Scientist: What surface does this minibinder cover on POP5, the ribonuclease P/MRP subunit from Saccharomycetaceae?

Colleague: A largely helical face, with neighbouring strands and a loop. All structures and binding effects here are computed rather than measured.

Scientist: The target sequence is MVRLKSRYVLFEIIYPPESMAEAELDRMDDVMMGFHKSTRNYHEINSKTILQEIRRVVQYNFGDLGSGQLTSLLHLKYFSNATSTGILRCHREDLNILLTTLALVNKIGDCEGIILNPVKVSGTIKKLEQYAIRRNHNFINALKRFELNKMKISEMNMESSTFENEIRDIPMDSEDN

The starting binder, two helices joined by a loop, is SLIEELEELNEEMTAIFRAIIRIITGSDDDGDEEDIEELDKLDDEYMVVHRRFVRVMFQIIFQ

Folding the sequences together gives this model.
């Protein structure tokens, strides 16, 4: 049984906040903010450019020997721009080199300030699939709670309008912004 | 409801994601041209559904 020698890393790309441009877009045409961001990121980030940058960083930090060792089994098995997530495969003994490399990557193409965040490591892609599906369910459940809390906060504000000065405790995008 | 729409979109994304995973784990030859074309089609479908998912998510957050 030689199948225990591979490791799979589920990772996500965390993009820098585009606070100035995003603030302008928030005041524009609404709910298409996600689409606008996705379109920009799609131009520079794909399976090819991700692997190119990982190999470049490995070469710089670990030299020819480290680069050759890692790249013997390194594959980007899956990448989705829609979720900014992907699955990398490496040899079990190369996992620490790969994880260190991911921490050192800070750009892909012209997209700077990014983070390649490893979220789950497993010996099988199936376990990563199960984790990703559970993560989405947990995210939807969080949105359900957020929606319920908005409704309850709205009801409280209507009832508490006479003493709002003391019980303004909701740290949602408050007037501070 | 927007939450029900989000759940339906998530079910679609999950089905597409599982199909992608089946191809990448079931193929002994990762360079197969037919698999590459099928993965491209699935990725396009995923992008469309995910874009709708994000739009509904923003509607829930920013109503």

The first step changes the binder's leucine 6 to valine, isoleucine 21 to leucine, tyrosine 46 to phenylalanine and methionine 57 to glycine. Will it bind worse?

Colleague: Yes, worse, by prediction. Val6 packs against target Ile140 and Leu143, and Leu21 keeps the old contacts. But Phe46 loses target Ala82, and Gly57 nearly abandons target Phe139 and Leu143, plausibly leaving a hydrophobic gap.

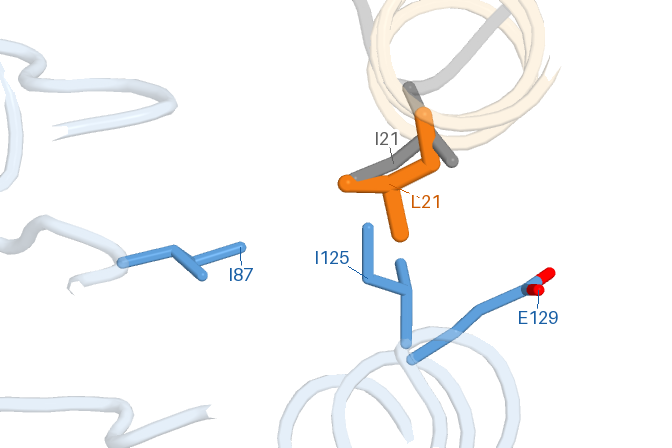
Isoleucine 21 to leucine near target Ile125 and Glu129, with the old side chain gray, the new orange and target residues blue. The close-ups each come from a single predicted structure, whose polar contacts are dashed; only those that persist from model to model count as bonds in the text.

Scientist: Would glutamate 7 to proline, isoleucine 20 to leucine, tyrosine 46 to glycine and methionine 57 to valine help or hurt?

Colleague: Hurt badly, with no reliable complex predicted. Glu7's salt bridge to target Lys144 is sacrificed, and proline and glycine may both destabilize the helices.

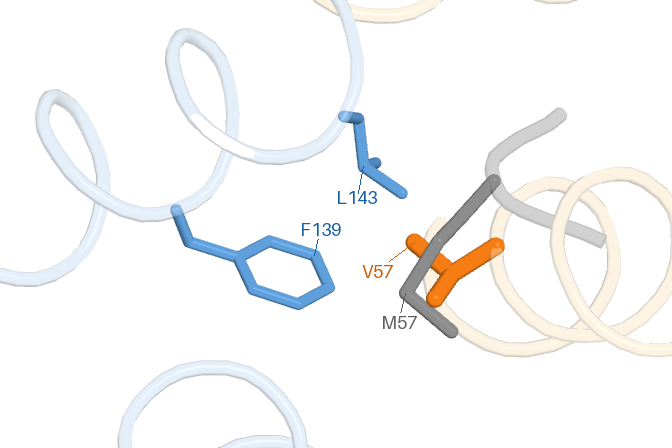
Methionine 57 to valine near target Phe139 and Leu143.

Scientist: Is asparagine 10 to serine deleterious?

Colleague: Yes, the prediction is deleterious. Serine still touches target Ile140 and adds a hydrogen bond to target Asn136. Binder His50 loses target Thr83, but the contacts offer no clear explanation.

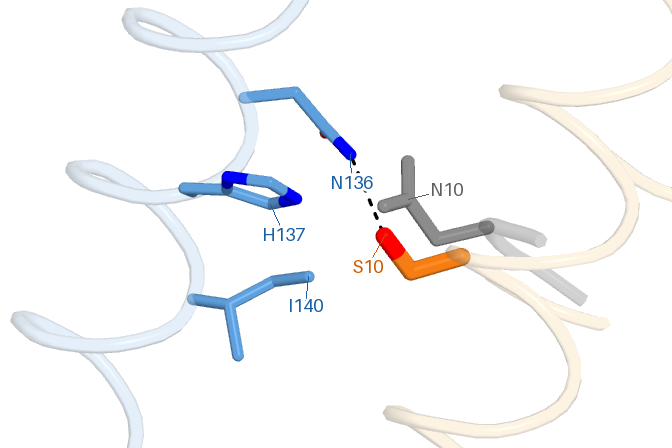
Asparagine 10 to serine near target Asn136 and Ile140.

Scientist: Will methionine 47 to tyrosine bind worse?

Colleague: No, about equally in the model. The ring keeps target Ala82 and loses Asn81, suggesting a tolerant position. The starting binder remains the current lead.

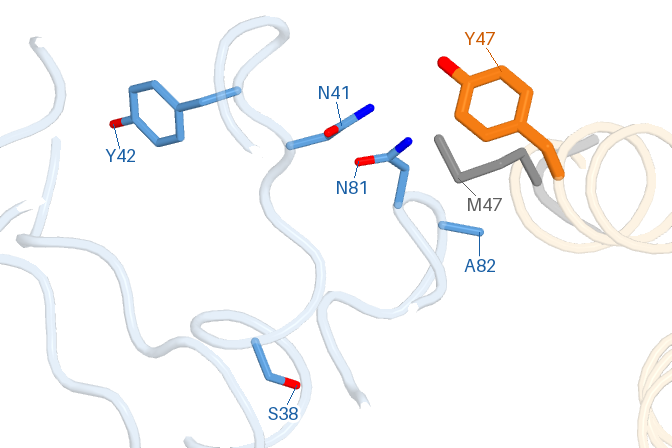
Methionine 47 to tyrosine near target Asn81 and Ala82.

Scientist: Would phenylalanine 17 to leucine with histidine 50 to phenylalanine help or hurt?

Colleague: Hurt greatly; no credible complex is predicted. Phe17 normally lies against target Tyr78, Glu129 and Ala132, while His50 hydrogen-bonds to target Ala82's backbone, which a phenyl ring cannot do. Either loss could matter.

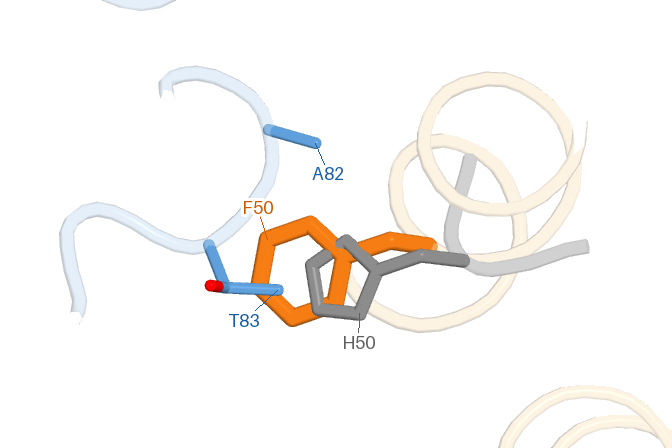
Histidine 50 to phenylalanine near target Ala82 and Thr83.

Scientist: Is asparagine 10 to serine with phenylalanine 17 to glutamine deleterious?

Colleague: Yes, severely, and the predicted placement is uncertain. Ser10 alone costs less, so polar glutamine probably replaces the ring's packing poorly.

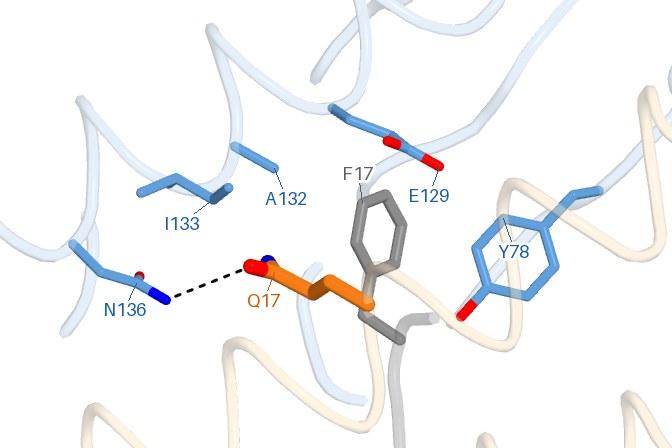
Phenylalanine 17 to glutamine near target Tyr78, Glu129 and Ala132.

Scientist: Take asparagine 10 to serine, phenylalanine 17 to tryptophan, phenylalanine 53 to glutamine and phenylalanine 62 to tyrosine. Worse binding?

Colleague: Yes, far worse by prediction, without a dependable pose. Tryptophan may crowd Phe17's site, and glutamine removes a ring from target Phe139 and Ile140.

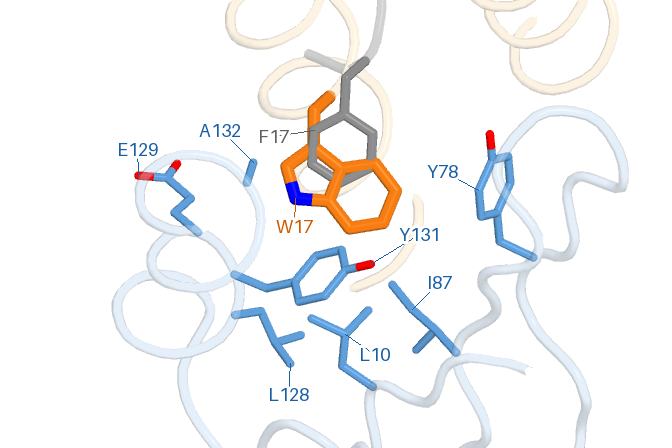
Phenylalanine 17 to tryptophan near target Tyr78, Glu129 and Ala132.

Scientist: Would isoleucine 60 to tyrosine help or hurt?

Colleague: Hurt, the model says. Tyrosine keeps target Glu147 and adds packing and a hydrogen bond at target Leu143, but the binder's backbone bond to target Lys150 disappears. Perhaps the ring displaces this helix end.

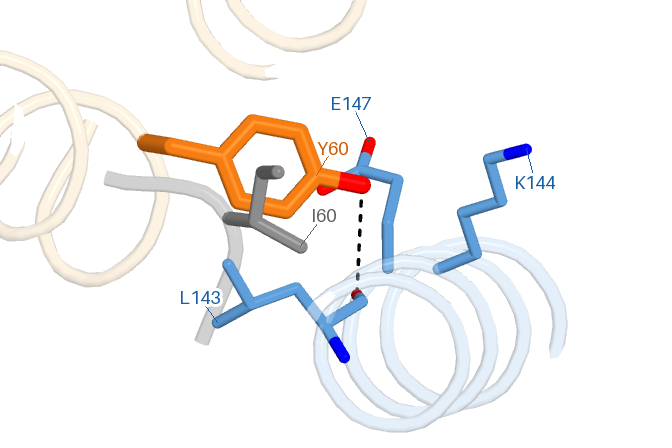
Isoleucine 60 to tyrosine near target Leu143 and Glu147.

Scientist: Is isoleucine 3 to valine with isoleucine 20 to valine deleterious?

Colleague: Yes, predicted binding weakens. Val3 keeps target Lys144 and adds Glu147, and Val20 keeps target Tyr78. The shorter side chains may simply bury less surface.

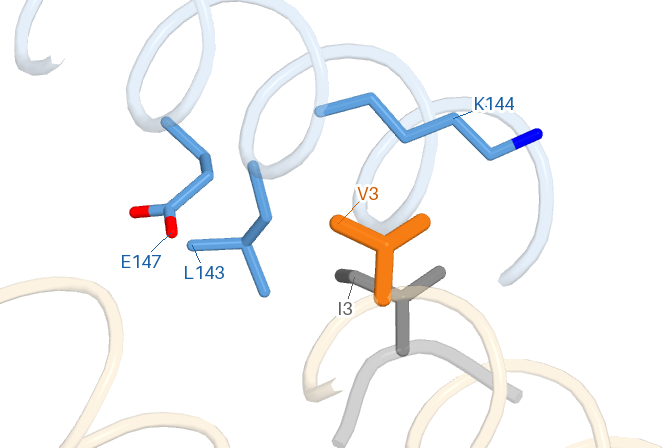
Isoleucine 3 to valine near target Lys144 and Glu147.

Scientist: Will threonine 25 to methionine bind worse?

Colleague: No, it is predicted to bind better, and becomes the current lead. At the first helix's end, threonine touches target Ile125; methionine also reaches Lys126, probably covering more nonpolar surface. Binder Ser27 gains a backbone hydrogen bond to target Lys77.

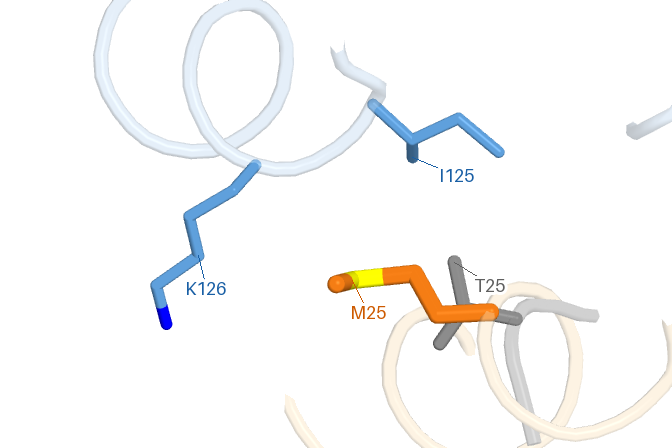
Threonine 25 to methionine near target Ile125 and Lys126.

Scientist: Would asparagine 10 to glutamate, phenylalanine 17 to methionine, histidine 50 to leucine and valine 54 to threonine help or hurt?

Colleague: Hurt heavily, leaving no trustworthy predicted complex. Phe17's ring and His50's hydrogen bond vanish together again, and a charge replaces the residue against target Ile140. The effects cannot be separated.

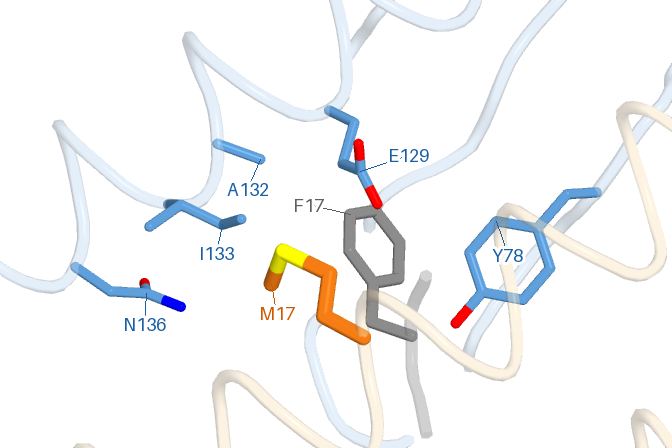
Phenylalanine 17 to methionine near target Tyr78, Glu129 and Ala132.

Scientist: Is threonine 14 to isoleucine with arginine 18 to tryptophan deleterious?

Colleague: Yes, strongly; the model finds no convincing pose. Both original residues rest on target Ile133, and two bulky hydrophobic replacements may not fit there.

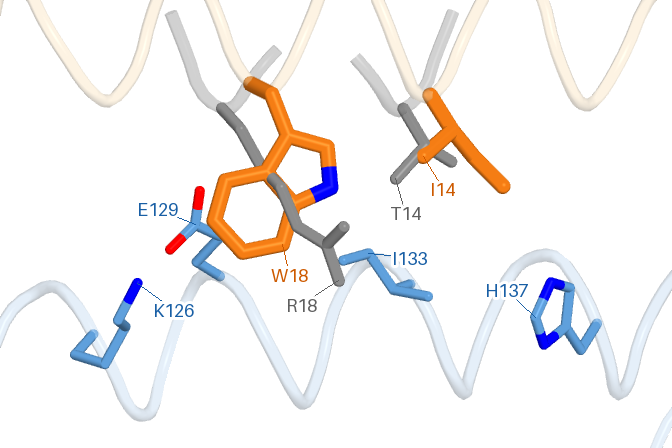
Threonine 14 to isoleucine and arginine 18 to tryptophan near target Ile133.

Scientist: Will threonine 14 to glutamate with aspartate 28 to asparagine bind worse?

Colleague: No, about equally by prediction, so neither is kept. Glu14 retains target Ile133 and hydrogen-bonds to His137, while Asn28 loses a glancing contact with target Arg89. Binder Arg18 pairs with target Glu129 but nears the like-charged Lys126, so gains and losses may cancel.

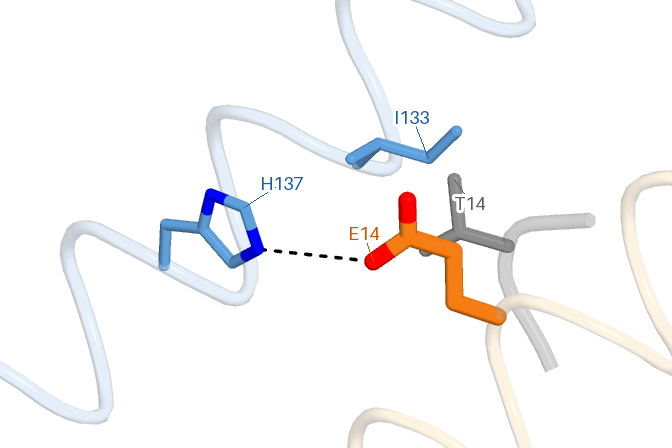
Threonine 14 to glutamate near target Ile133 and His137.

Scientist: Would isoleucine 61 to leucine help or hurt?

Colleague: Neither, really, in the model, and the current lead stands. Leucine keeps target Val31, Phe35, Leu143 and Phe146 and adds Met32. Either isomer seems to suit this hydrophobic patch.

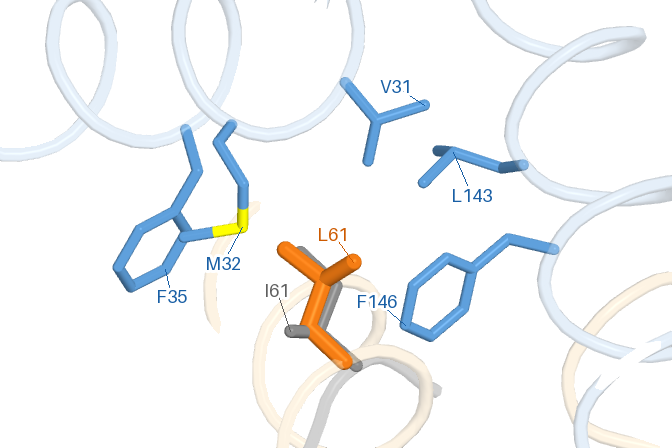
Isoleucine 61 to leucine near target Val31, Met32, Phe35, Leu143 and Phe146.

Scientist: Is histidine 50 to asparagine with isoleucine 60 to phenylalanine deleterious?

Colleague: Yes, the predicted loss is large. Asn50, perhaps too short, has no lasting hold on the target. Phe60 lies against target Leu143 and Glu147 but, like tyrosine, loses the bond to Lys150.

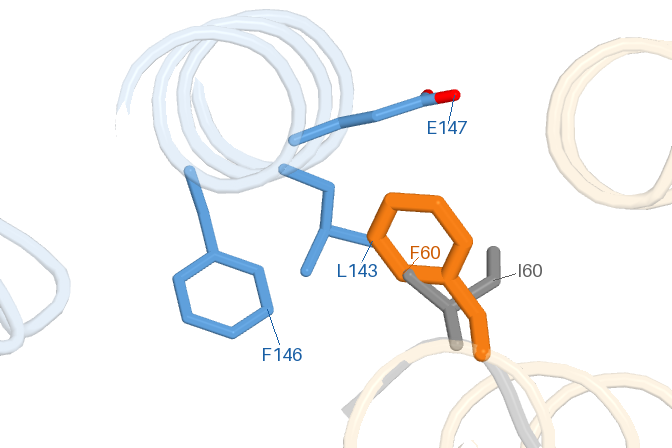
Isoleucine 60 to phenylalanine near target Leu143 and Glu147, with the old binder overlaid on the new pose.

Scientist: Will glutamate 12 to glutamine with phenylalanine 58 to histidine bind worse?

Colleague: No, better by prediction, and both join the current lead. Position 12 has no stable target contact either way, and His58 meets target Phe35 as phenylalanine does. The contacts leave this gain unexplained.

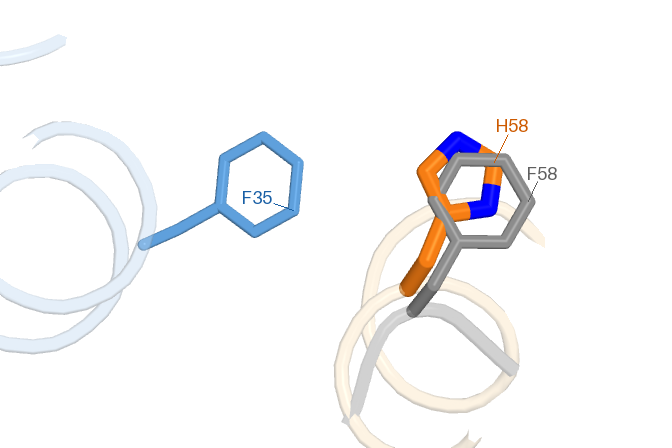
Phenylalanine 58 to histidine near target Phe35.

Scientist: Would isoleucine 21 to lysine with histidine 50 to tryptophan help or hurt?

Colleague: Hurt sharply, with no reliable placement predicted. Lysine puts a charge where isoleucine packs against target Ile125, and tryptophan may be too large beside target Ala82.

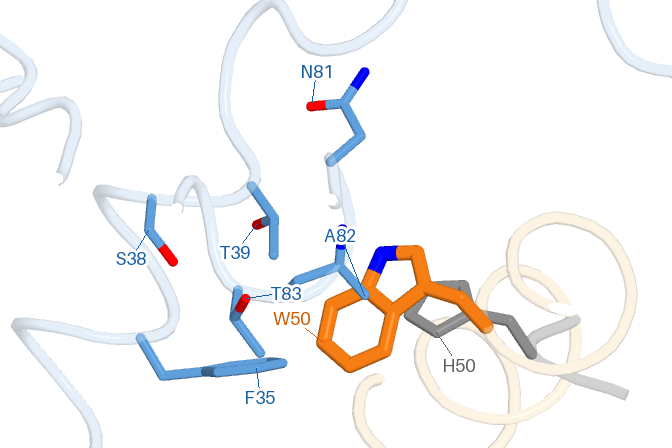
Histidine 50 to tryptophan near target Ala82 and Thr83.

Scientist: Is methionine 47 to phenylalanine with methionine 57 to arginine deleterious?

Colleague: Yes, predicted binding falls steeply. Phe47 keeps target Ala82, but Arg57 trades target Phe139 for Met32, and binder His58 and Ile61 both lose target Phe35. Since position 47 tolerates tyrosine, the charge in this hydrophobic patch is the likelier cause.

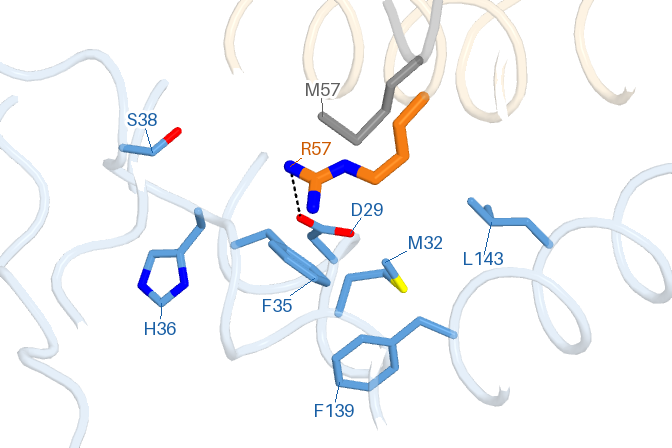
Methionine 57 to arginine near target Met32, Phe35, Phe139 and Leu143.

Scientist: Take alanine 19 to lysine, methionine 47 to alanine, valine 54 to asparagine and phenylalanine 62 to tryptophan. Worse binding?

Colleague: No, better in the model, and all are kept. Where valine only grazes the target, Asn54 hydrogen-bonds to Ser38's side chain and backbone and touches Thr39. Binder His50 switches its hydrogen bond from target Ala82 to Ser38. Trp62 covers target Met32 as well as Phe35. Ala47 mostly releases target Ala82, and Lys19 makes no persistent contact. The polar network and broader ring plausibly help, though neither is isolated.

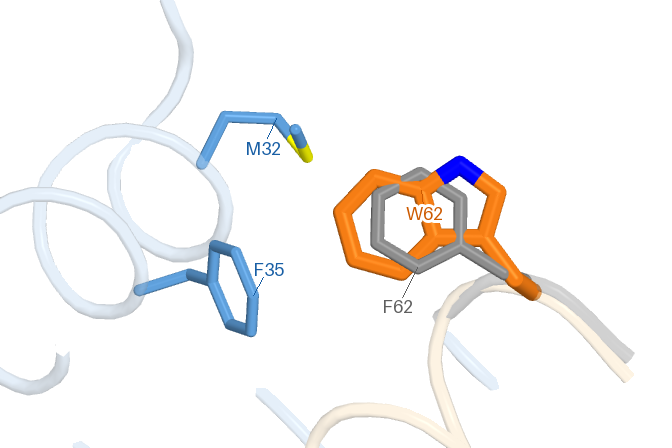
Phenylalanine 62 to tryptophan near target Met32 and Phe35.

Scientist: Which design is best overall?

Colleague: This last one, with a confidently modelled interface and much better predicted binding than the start. It carries Gln12, Lys19, Met25, Ala47, Asn54, His58 and Trp62: SLIEELEELNEQMTAIFRKIIRIIMGSDDDGDEEDIEELDKLDDEYAVVHRRFNRVMHQIIWQ

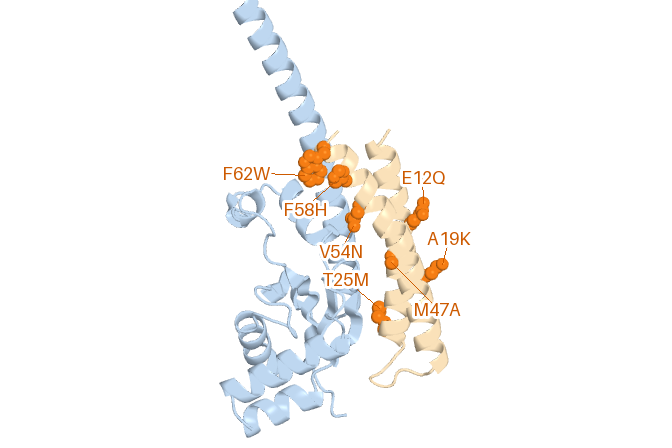
The final complex, with the target pale blue, the binder pale orange and side chains that differ from the start as orange spheres.

Scientist: So what does this target want from a binder?

Colleague: On the first helix, the predictions favor Phe17 against target Tyr78 and Ala132, isoleucines at 3, 20 and 21, asparagine at 10, and methionine at 25 reaching target Ile125 and Lys126. Glu7 supplies a salt bridge to target Lys144.

On the second, they favor hydrogen-bonding His50 and Asn54 near target Ser38, then Met57, isoleucine or leucine at 61, and Trp62 over the hydrophobic patch around target Phe35 and Leu143. Position 47 is permissive.

They disfavor rings at 60, charged or shortened side chains at 57, and paired bulky residues at 14 and 18. Every design replacing Phe17 or His50 fares far worse, though neither is ever changed alone. Extra contacts do not guarantee better predicted binding.